The surface this binder covers is mostly helical, with a row of arginines, a few exposed aromatic rings and an acidic patch off to one side. It belongs to ParE, a plasmid stabilization protein from Tistrella, and the sequence here may represent just one domain.

The target: MISRVDDVADTPEVLWTRRAREDVRDIYRWTFTHFGRRQADLWAEALTRATDIIRRQPDIGARAPFPPGYRRFPLHSHVIYYRRLPAGSQIVRILHGSRDAGQHLGGPPSEEA

The starting design, a 71-residue minibinder: MSRYSSFLVKLLLELVDEYIEAWKRRKRRAVSEEERRRAERFRREIIEMALDWYRKTGNEKFRRKALEAAQ

Predicted complex (target, then binder):
């Protein structure tokens, strides 16, 4: 049990897994290639706003019903999957909304993929 | 003040570098007037892109890369 729920000494952080950074790179480059720089920059601005929201309000994202332990925050056609850590929030993946998060986060349905 | 995360800024800087190198290849390969004009338009697009990201982020490396492309 965390006995310091009232501790306001720490500033919330947003951390990025290596895979999440790769997701950003891949999505930005793909968007740039297929829709141009303007659309890619709009996506990057949206990512930045979403990240700042998560930083300020770590519980804002809906709990992912699957896989357990993650929260979801929408980002255009993608979804940011993140989890709470003692130091703040960790963005674990950014996946297109049509993709099965279980396969990409190790979640429970075994797969047909 | 830049709102972009540091690794996103790094990605954008890497993209500018990649485009500068692509422009240098196109410039070296250009033999026709049409090819030279396309290379020059590409160069101008790189400069505009880097300056736009400079304005958005305040990161001086973008301004420096725009100057590199202008050389």
């Amino acid at each position: 049990m965390i006995s310091r729920v009232d501790d306001v000494a720490d500033t919330p952080e947003v951390l990025w897994t290596r895979r999440a950074r790769e997701d950003v790179r891949d999505i930005y480059r793909w968007t740039f290639t297929h829709f141009g720089r303007r659309q890619a920059d709009l996506w990057a601005e949206a990512l930045t706003r979403a990240t700042d929201i998560i930083r300020r309000q770590p519980d804002i994202g809906a709990r992912a019903p699957f896989p357990p332990g993650y929260r979801r925050f929408p980002l255009h056609s993608h979804v940011i999957y993140y989890r709470r850590l003692p130091a703040g929030s960790q963005i674990v993946r950014i996946l297109h909304g049509s993709r099965d998060a279980g396969q990409h986060l190790g979640g429970p349905p075994s797969e047909e993929a | 003040m830049s709102r972009y995360s540091s690794f996103l800024v790094k990605l954008l800087l890497e993209l500018v570098d990649e485009y500068i190198e692509a422009w240098k290849r196109r410039k070296r390969r250009a033999v026709s007037e049409e090819e030279r004009r396309r290379a020059e338009r590409f160069r101008r697009e790189i400069i505009e892109m880097a300056l736009d990201w400079y304005r958005k982020t305040g990161n001086e490396k973008f301004r420096r890369k725009a100057l590199e492309a202008a050389q």

The binder's first helix lays F7, L11, L12, L15 and Y19 along a strip running from the target's W16 and V24, past Y28, to F32. Beside them, binder E14 and E18 form salt bridges with target R25 and R29. The second helix brings M49, D52, W53 and K56 to the region around target R37 and D41.

All structures and binding changes here are computed, not measured, and come from a model's assessment of each interface. Every variant is built on the best design so far, called the reference, and every swap is in the binder.

The first variant combines F7R and Y19K, and the modelled interface deteriorates sharply. In the reference, F7 rests against target W16, R21 and V24, while Y19 lies on target F32. The variant has no reliable docked position. A likely reason is that both rings give way to flexible, positive side chains, facing a surface already rich in arginine.

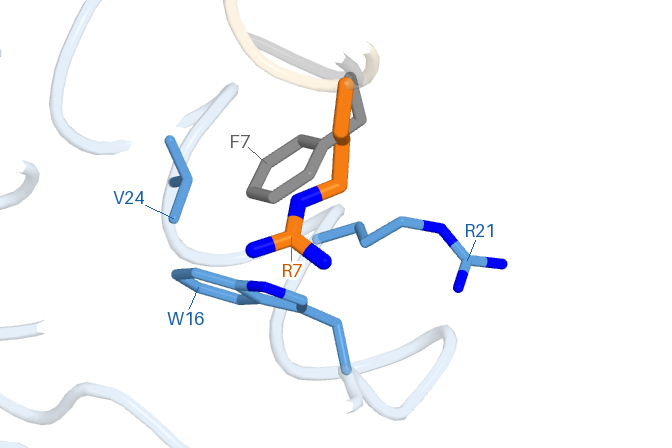
F7R laid onto the reference pose near target W16, R21 and V24, with the old side chain gray, the new one orange and target residues blue. In every panel, a dashed line is a polar contact in that particular model; the text follows the consensus of the predictions, so the two can differ.

With L11F and Y19V, predicted affinity decreases steeply. L11 sits against target R25 and Y28, where a rigid phenyl ring may be too bulky, and valine may be too short to reach target F32 as Y19 does. The model cannot place this binder with confidence, so both ideas remain inferences.

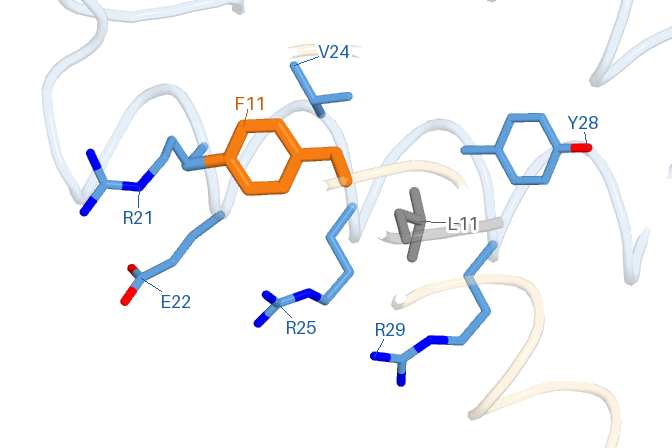
L11F among target R21, V24, R25, Y28 and R29.

L8H with L15Q comes out far behind in the prediction, with no dependable pose. L8 only grazes target V24, A44 and T48, whereas L15 packs against target Y28 and R29. Both swaps put polar groups on the binder's greasy face, where burying them is costly unless they find hydrogen-bond partners.

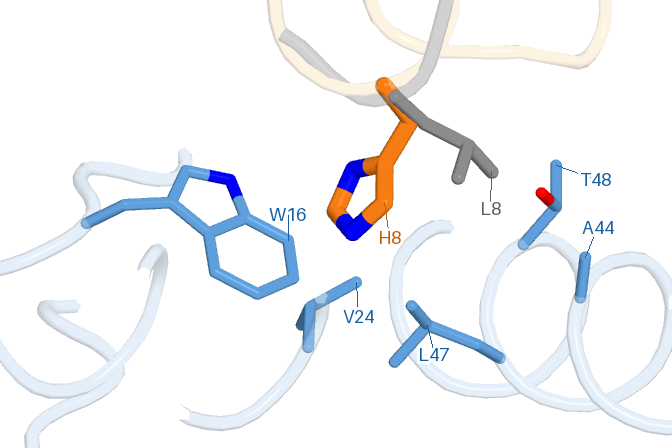
L8H laid onto the reference pose, near target V24, A44 and T48.

Pairing Y4R with L11D makes the modelled interface deteriorate badly, and the docking becomes uncertain. Y4, in the binder's opening loop, gives up a ring that lay on target E45 and T48. Aspartate at 11 might look like a partner for target R25, but it also puts a charge where leucine covered target Y28.

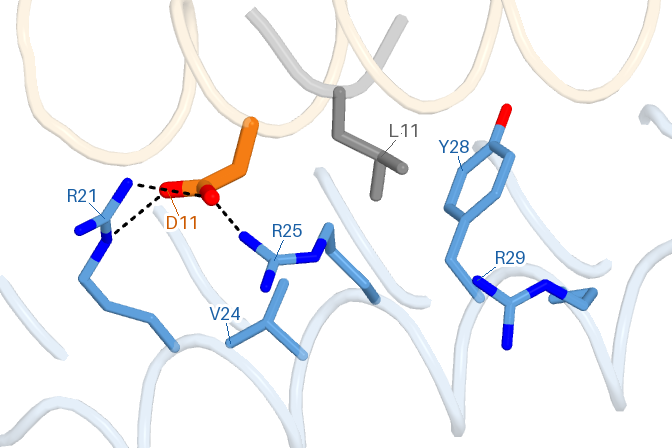
L11D with target R21, R25, Y28 and R29 around it.

Next come E14W and L15F, and predicted affinity decreases by a wide margin. Tryptophan cannot keep the salt bridge from E14 to target R25, and phenylalanine needs more room than L15 beside target Y28 and R29. No trustworthy pose emerges, but the result suggests that adding hydrophobic bulk is not enough here.

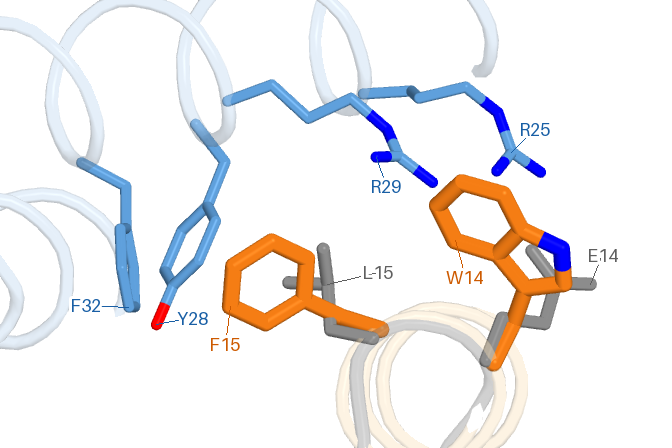
E14W and L15F laid onto the reference pose, facing target R25, Y28, R29 and F32.

F7S plus L12V lands well behind in the prediction, again without a settled binding mode. Serine removes the ring that spans target W16, R21 and V24, and valine shortens the side chain touching target Y28. The pair probably leaves too little nonpolar surface in contact.

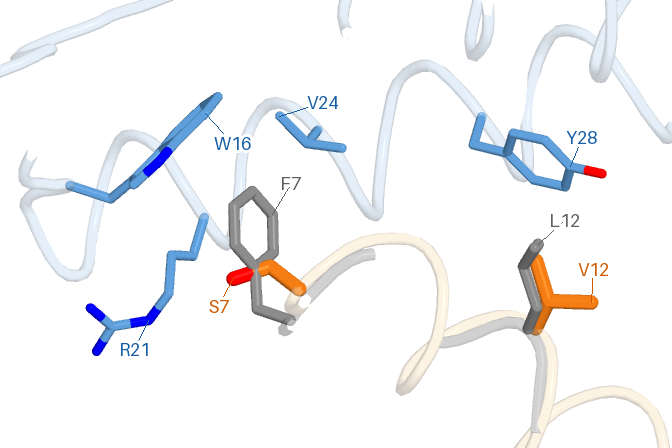
F7S and L12V laid onto the reference pose, with target W16, R21, V24 and Y28.

With L11V and D52T, the modelled interface improves greatly. V11 keeps leucine's contact with target R25 but no longer reaches Y28. D52 had a salt bridge to target R37 while sitting close to the like charge of target D41, and the neutral T52 only brushes those two. Elsewhere, binder Y4 gains a hydrogen bond to target E45, binder F42 settles on target F32, and the binder's own E45 pairs with target R37.

Relief of charge repulsion, a better fit for the smaller valine, or both could explain the gain. Both swaps are carried forward in the new reference.

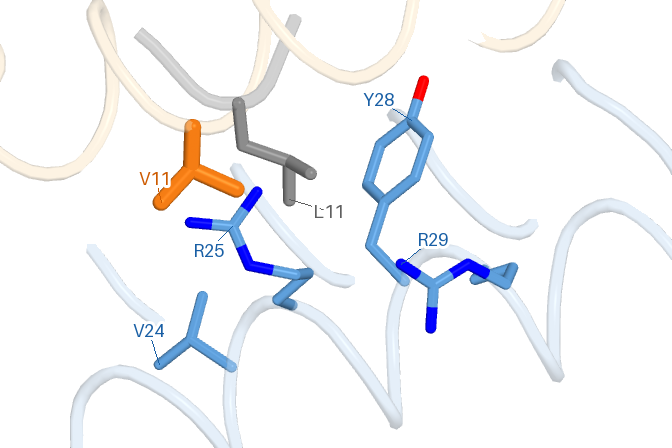
L11V beside target V24, R25, Y28 and R29.

On that background, L8K and V11F cause predicted affinity to decrease heavily, and the model loses any firm placement. Lysine brings a charge to the largely nonpolar patch at target V24, A44 and T48. Phenylalanine replaces the compact valine against target R25, and its second poor showing at 11 fits a shortage of space, though it has a companion swap each time.

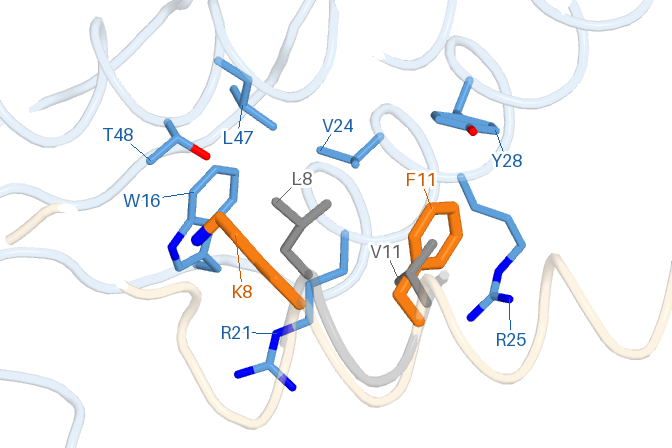
V11F and L8K laid onto the reference pose, near target W16, V24, R25, Y28 and T48.

The variant carrying L12A and M49Q falls far behind in the prediction and has no convincing pose. Binder L12 touches target Y28 from the first helix, while M49 reaches Y28, F32 and R37 from the second. Trimming one and making the other polar plausibly weakens the packing around that tyrosine from both sides.

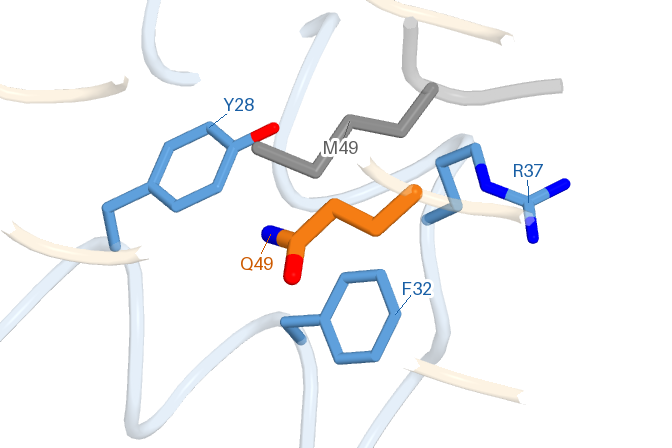
M49Q facing target Y28, F32 and R37.

K10E and Y19F come next, and predicted affinity increases. K10 had no lasting contact with the target, and E10 only skims target R21, although a negative charge should suit this basic neighborhood. Y19 touched only target F32, whereas F19 packs against Y28, R29 and F32, perhaps because the ring nestles in more easily without its hydroxyl. Binder E18 also gains a salt bridge to target R25, while binder E45 loses its bridge to R37. The pair shares the credit, and this variant becomes the reference.

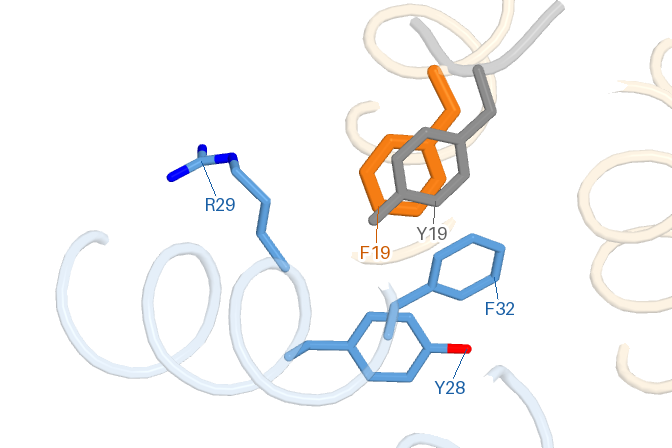
Y19F alongside target Y28, R29 and F32.

When L12I is combined with the reversal F19Y, the modelled interface deteriorates. Isoleucine still touches target Y28, but the ring at 19 is back to contacting F32 alone. Binder L15 picks up contacts with target R25 and R29, while V11 and E14 lose target R21 and E18 loses R25. This fits a preference for phenylalanine at 19, though the isoleucine may contribute.

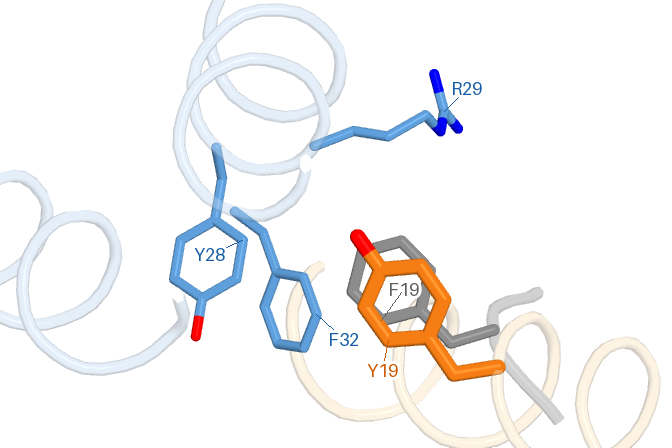
F19Y next to target Y28, R29 and F32.

L12I appears again, now with F42I, and comes out behind in the prediction. I12 holds on to target Y28, but I42 lacks the contact that F42 made with target F32. Among other shifts, the hydrogen bond from binder Y4 to target E45 disappears. Losing the ring-to-ring contact is a plausible cost, as is a subtly poorer fit for isoleucine at 12.

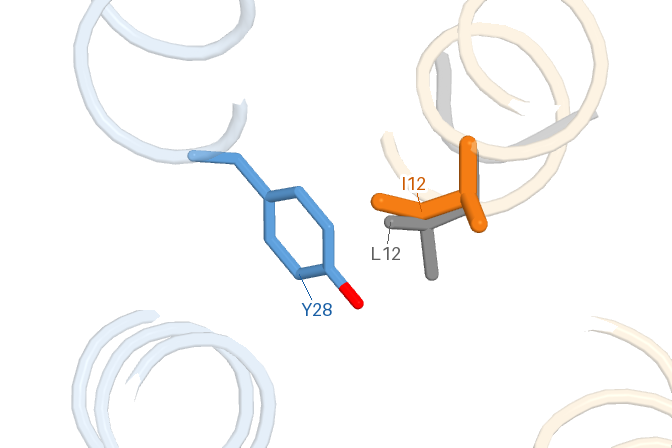
L12I against target Y28.

Predicted affinity decreases with E14L and M49F. E14 bridges target R21 and R25 in the reference, and leucine makes no steady contact in its place. F49 touches the same target residues as methionine, Y28, F32 and R37, but neighboring binder F42 loses its hold on F32. The missing salt bridges are the most visible cost, and the larger ring may also crowd its neighbor.

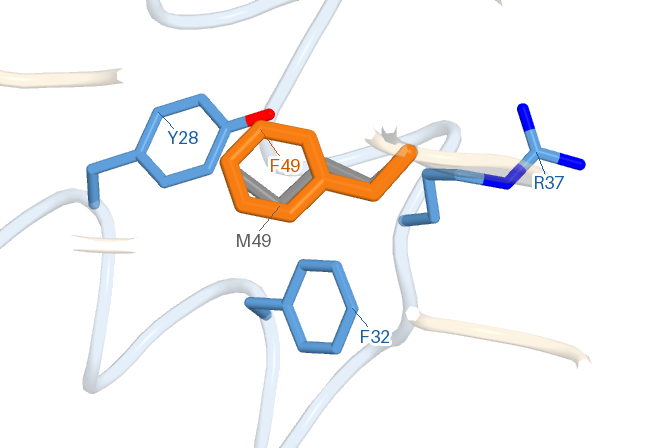
M49F among target Y28, F32 and R37.

F7M with E45H leaves the modelled interface essentially level. Methionine keeps target W16 and R21 while letting go of V24, so a flexible nonpolar side chain seems able to stand in for the ring. Binder E45 had packed against target F32, and histidine only grazes F32 and R37, while binder E48 gains a salt bridge to R37. With no clear gain, the reference stays.

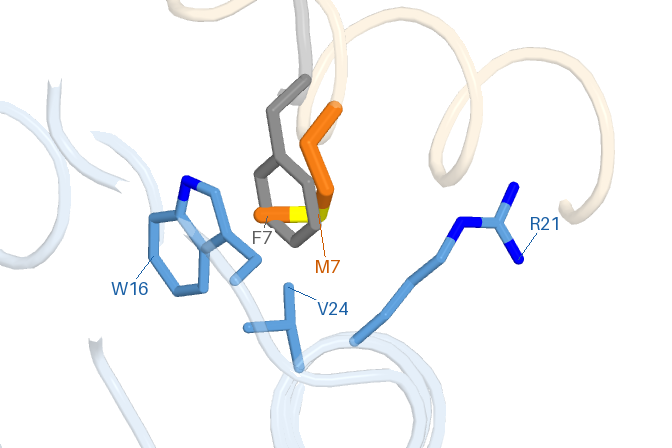
F7M near target W16, R21 and V24.

R3K and L15H put the design far behind in the prediction. Lysine keeps the positive charge of R3 but loses its salt bridge to target E45. H15 makes more contacts than leucine, packing against target R25, Y28 and R29 and hydrogen bonding to the backbone of R25. Meanwhile, binder V11 loses target R21, and T52 loses the hydrogen bond it makes to R37 in the reference. The contacts do not fully explain so large a drop, though partly burying a polar ring may cost more than its hydrogen bond returns.

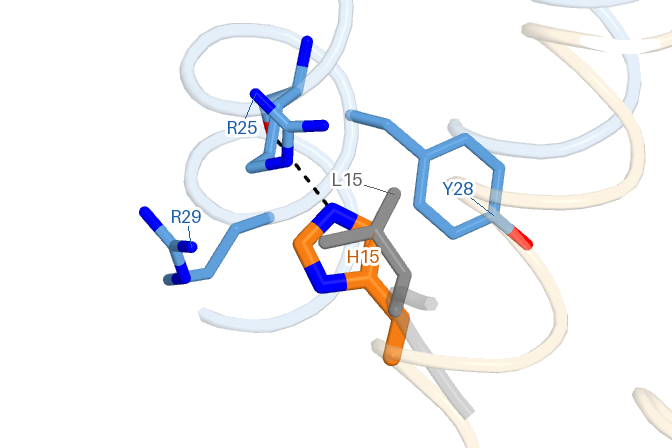
L15H with target R25, Y28 and R29.

With L15Q and E45W, the modelled interface deteriorates severely, leaving no credible pose. Glutamine replaces the leucine on target Y28, and tryptophan adds considerable bulk where binder E45 meets target F32. Every replacement of L15 so far, polar or aromatic, belongs to a much poorer variant, which suggests that both its shape and its greasiness matter.

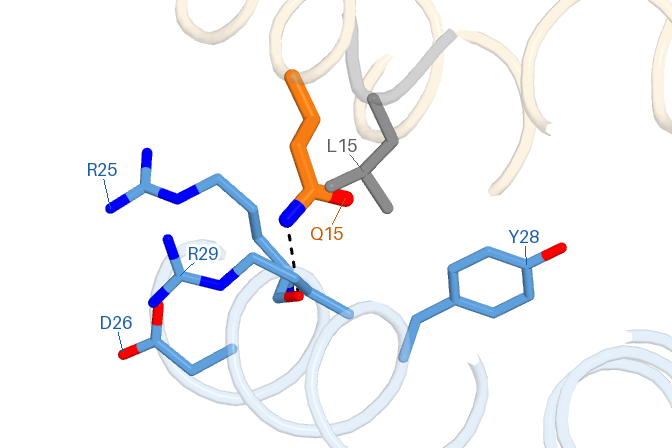
L15Q beside target R25, D26, Y28 and R29.

A double charge reversal, E18R and E45K, makes predicted affinity decrease sharply. E18 formed salt bridges with target R25 and R29, whereas R18 presses its positive charge close to R25. K45 still packs against target F32, but binder F42 no longer does. Turning attraction into repulsion at 18 is the likeliest cause, although the lysine cannot be cleared.

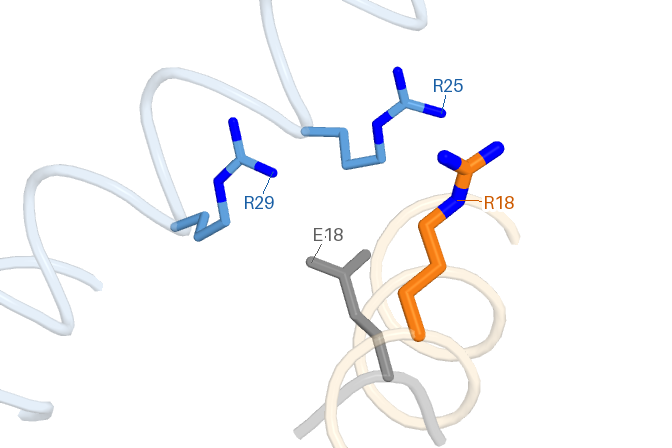
E18R facing target R25 and R29.

E14L together with F19Y comes out behind in the prediction. Once more, leucine gives up the salt bridges to target R21 and R25. Tyrosine keeps target R29 and F32 but misses Y28, and binder V11 slips off target R21. Each swap has now lost ground with two different partners, which hints that both are unfavorable without isolating either.

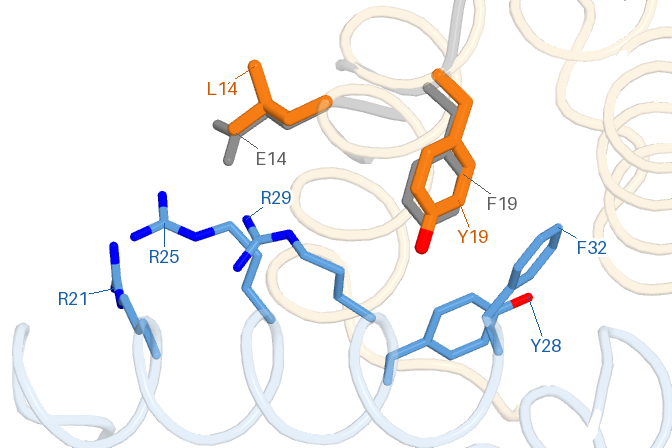
F19Y and E14L with target R21, R25, Y28, R29 and F32.

For E10Q and E18D, predicted affinity holds about steady. Glutamine skims target R21 just as glutamate did, so a negative charge at 10 looks dispensable. The shorter D18 no longer packs against target R29 but keeps the salt bridges to R25 and R29, suggesting that charge matters more than length here. The reference is unchanged.

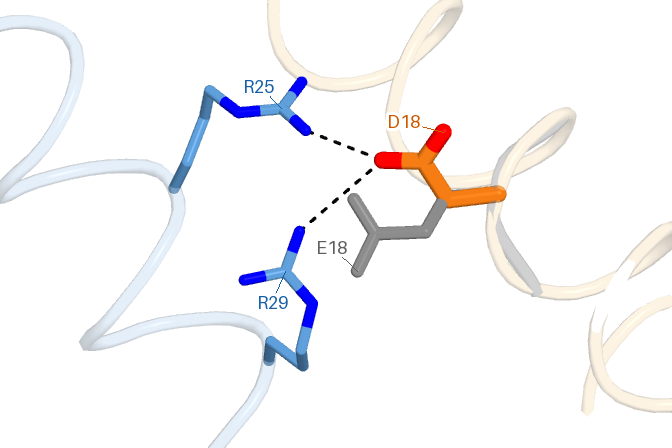
E18D next to target R25 and R29.

The best design overall carries K10E, L11V, Y19F and D52T. It comes out far ahead of the starting design in the prediction, and its interface is modelled with confidence.

Its sequence: MSRYSSFLVEVLLELVDEFIEAWKRRKRRAVSEEERRRAERFRREIIEMALTWYRKTGNEKFRRKALEAAQ

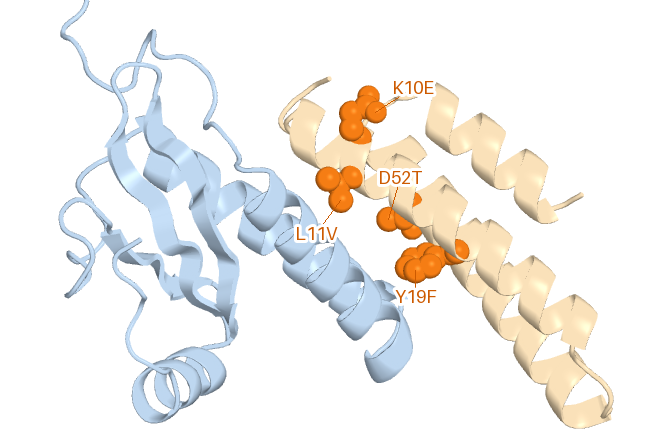
The whole final complex, with the target pale blue, the binder pale orange and the side chains that differ from the start as orange spheres.

What the predictions favor against this target is a closely fitted nonpolar strip with acidic residues along its edge. Since the swaps came in pairs, each single-position preference is an inference. Target Y28 and F32 form the center, covered by binder leucines at 12 and 15, phenylalanines at 19 and 42, and methionine at 49. Toward target W16, position 7 suits a sizeable nonpolar side chain, either phenylalanine or methionine, while 11 does best with a compact valine.

Target R21, R25 and R29 call for glutamate at binder position 14 and either acidic residue at 18. Near target R37 and D41, the best design has a neutral threonine at 52 hydrogen bonding to the arginine and W53 hydrogen bonding to the aspartate. Binder R3, Y4 and K56 surround target E45 with salt bridges and a hydrogen bond.

The predictions argue against charged or polar side chains in the nonpolar strip, including position 8, and against aromatic bulk at 11 or 15. They also disfavor cutting back the side chains at 7, 12, 19 or 42, removing the acid at 14, and pointing a positive charge at the target's arginines.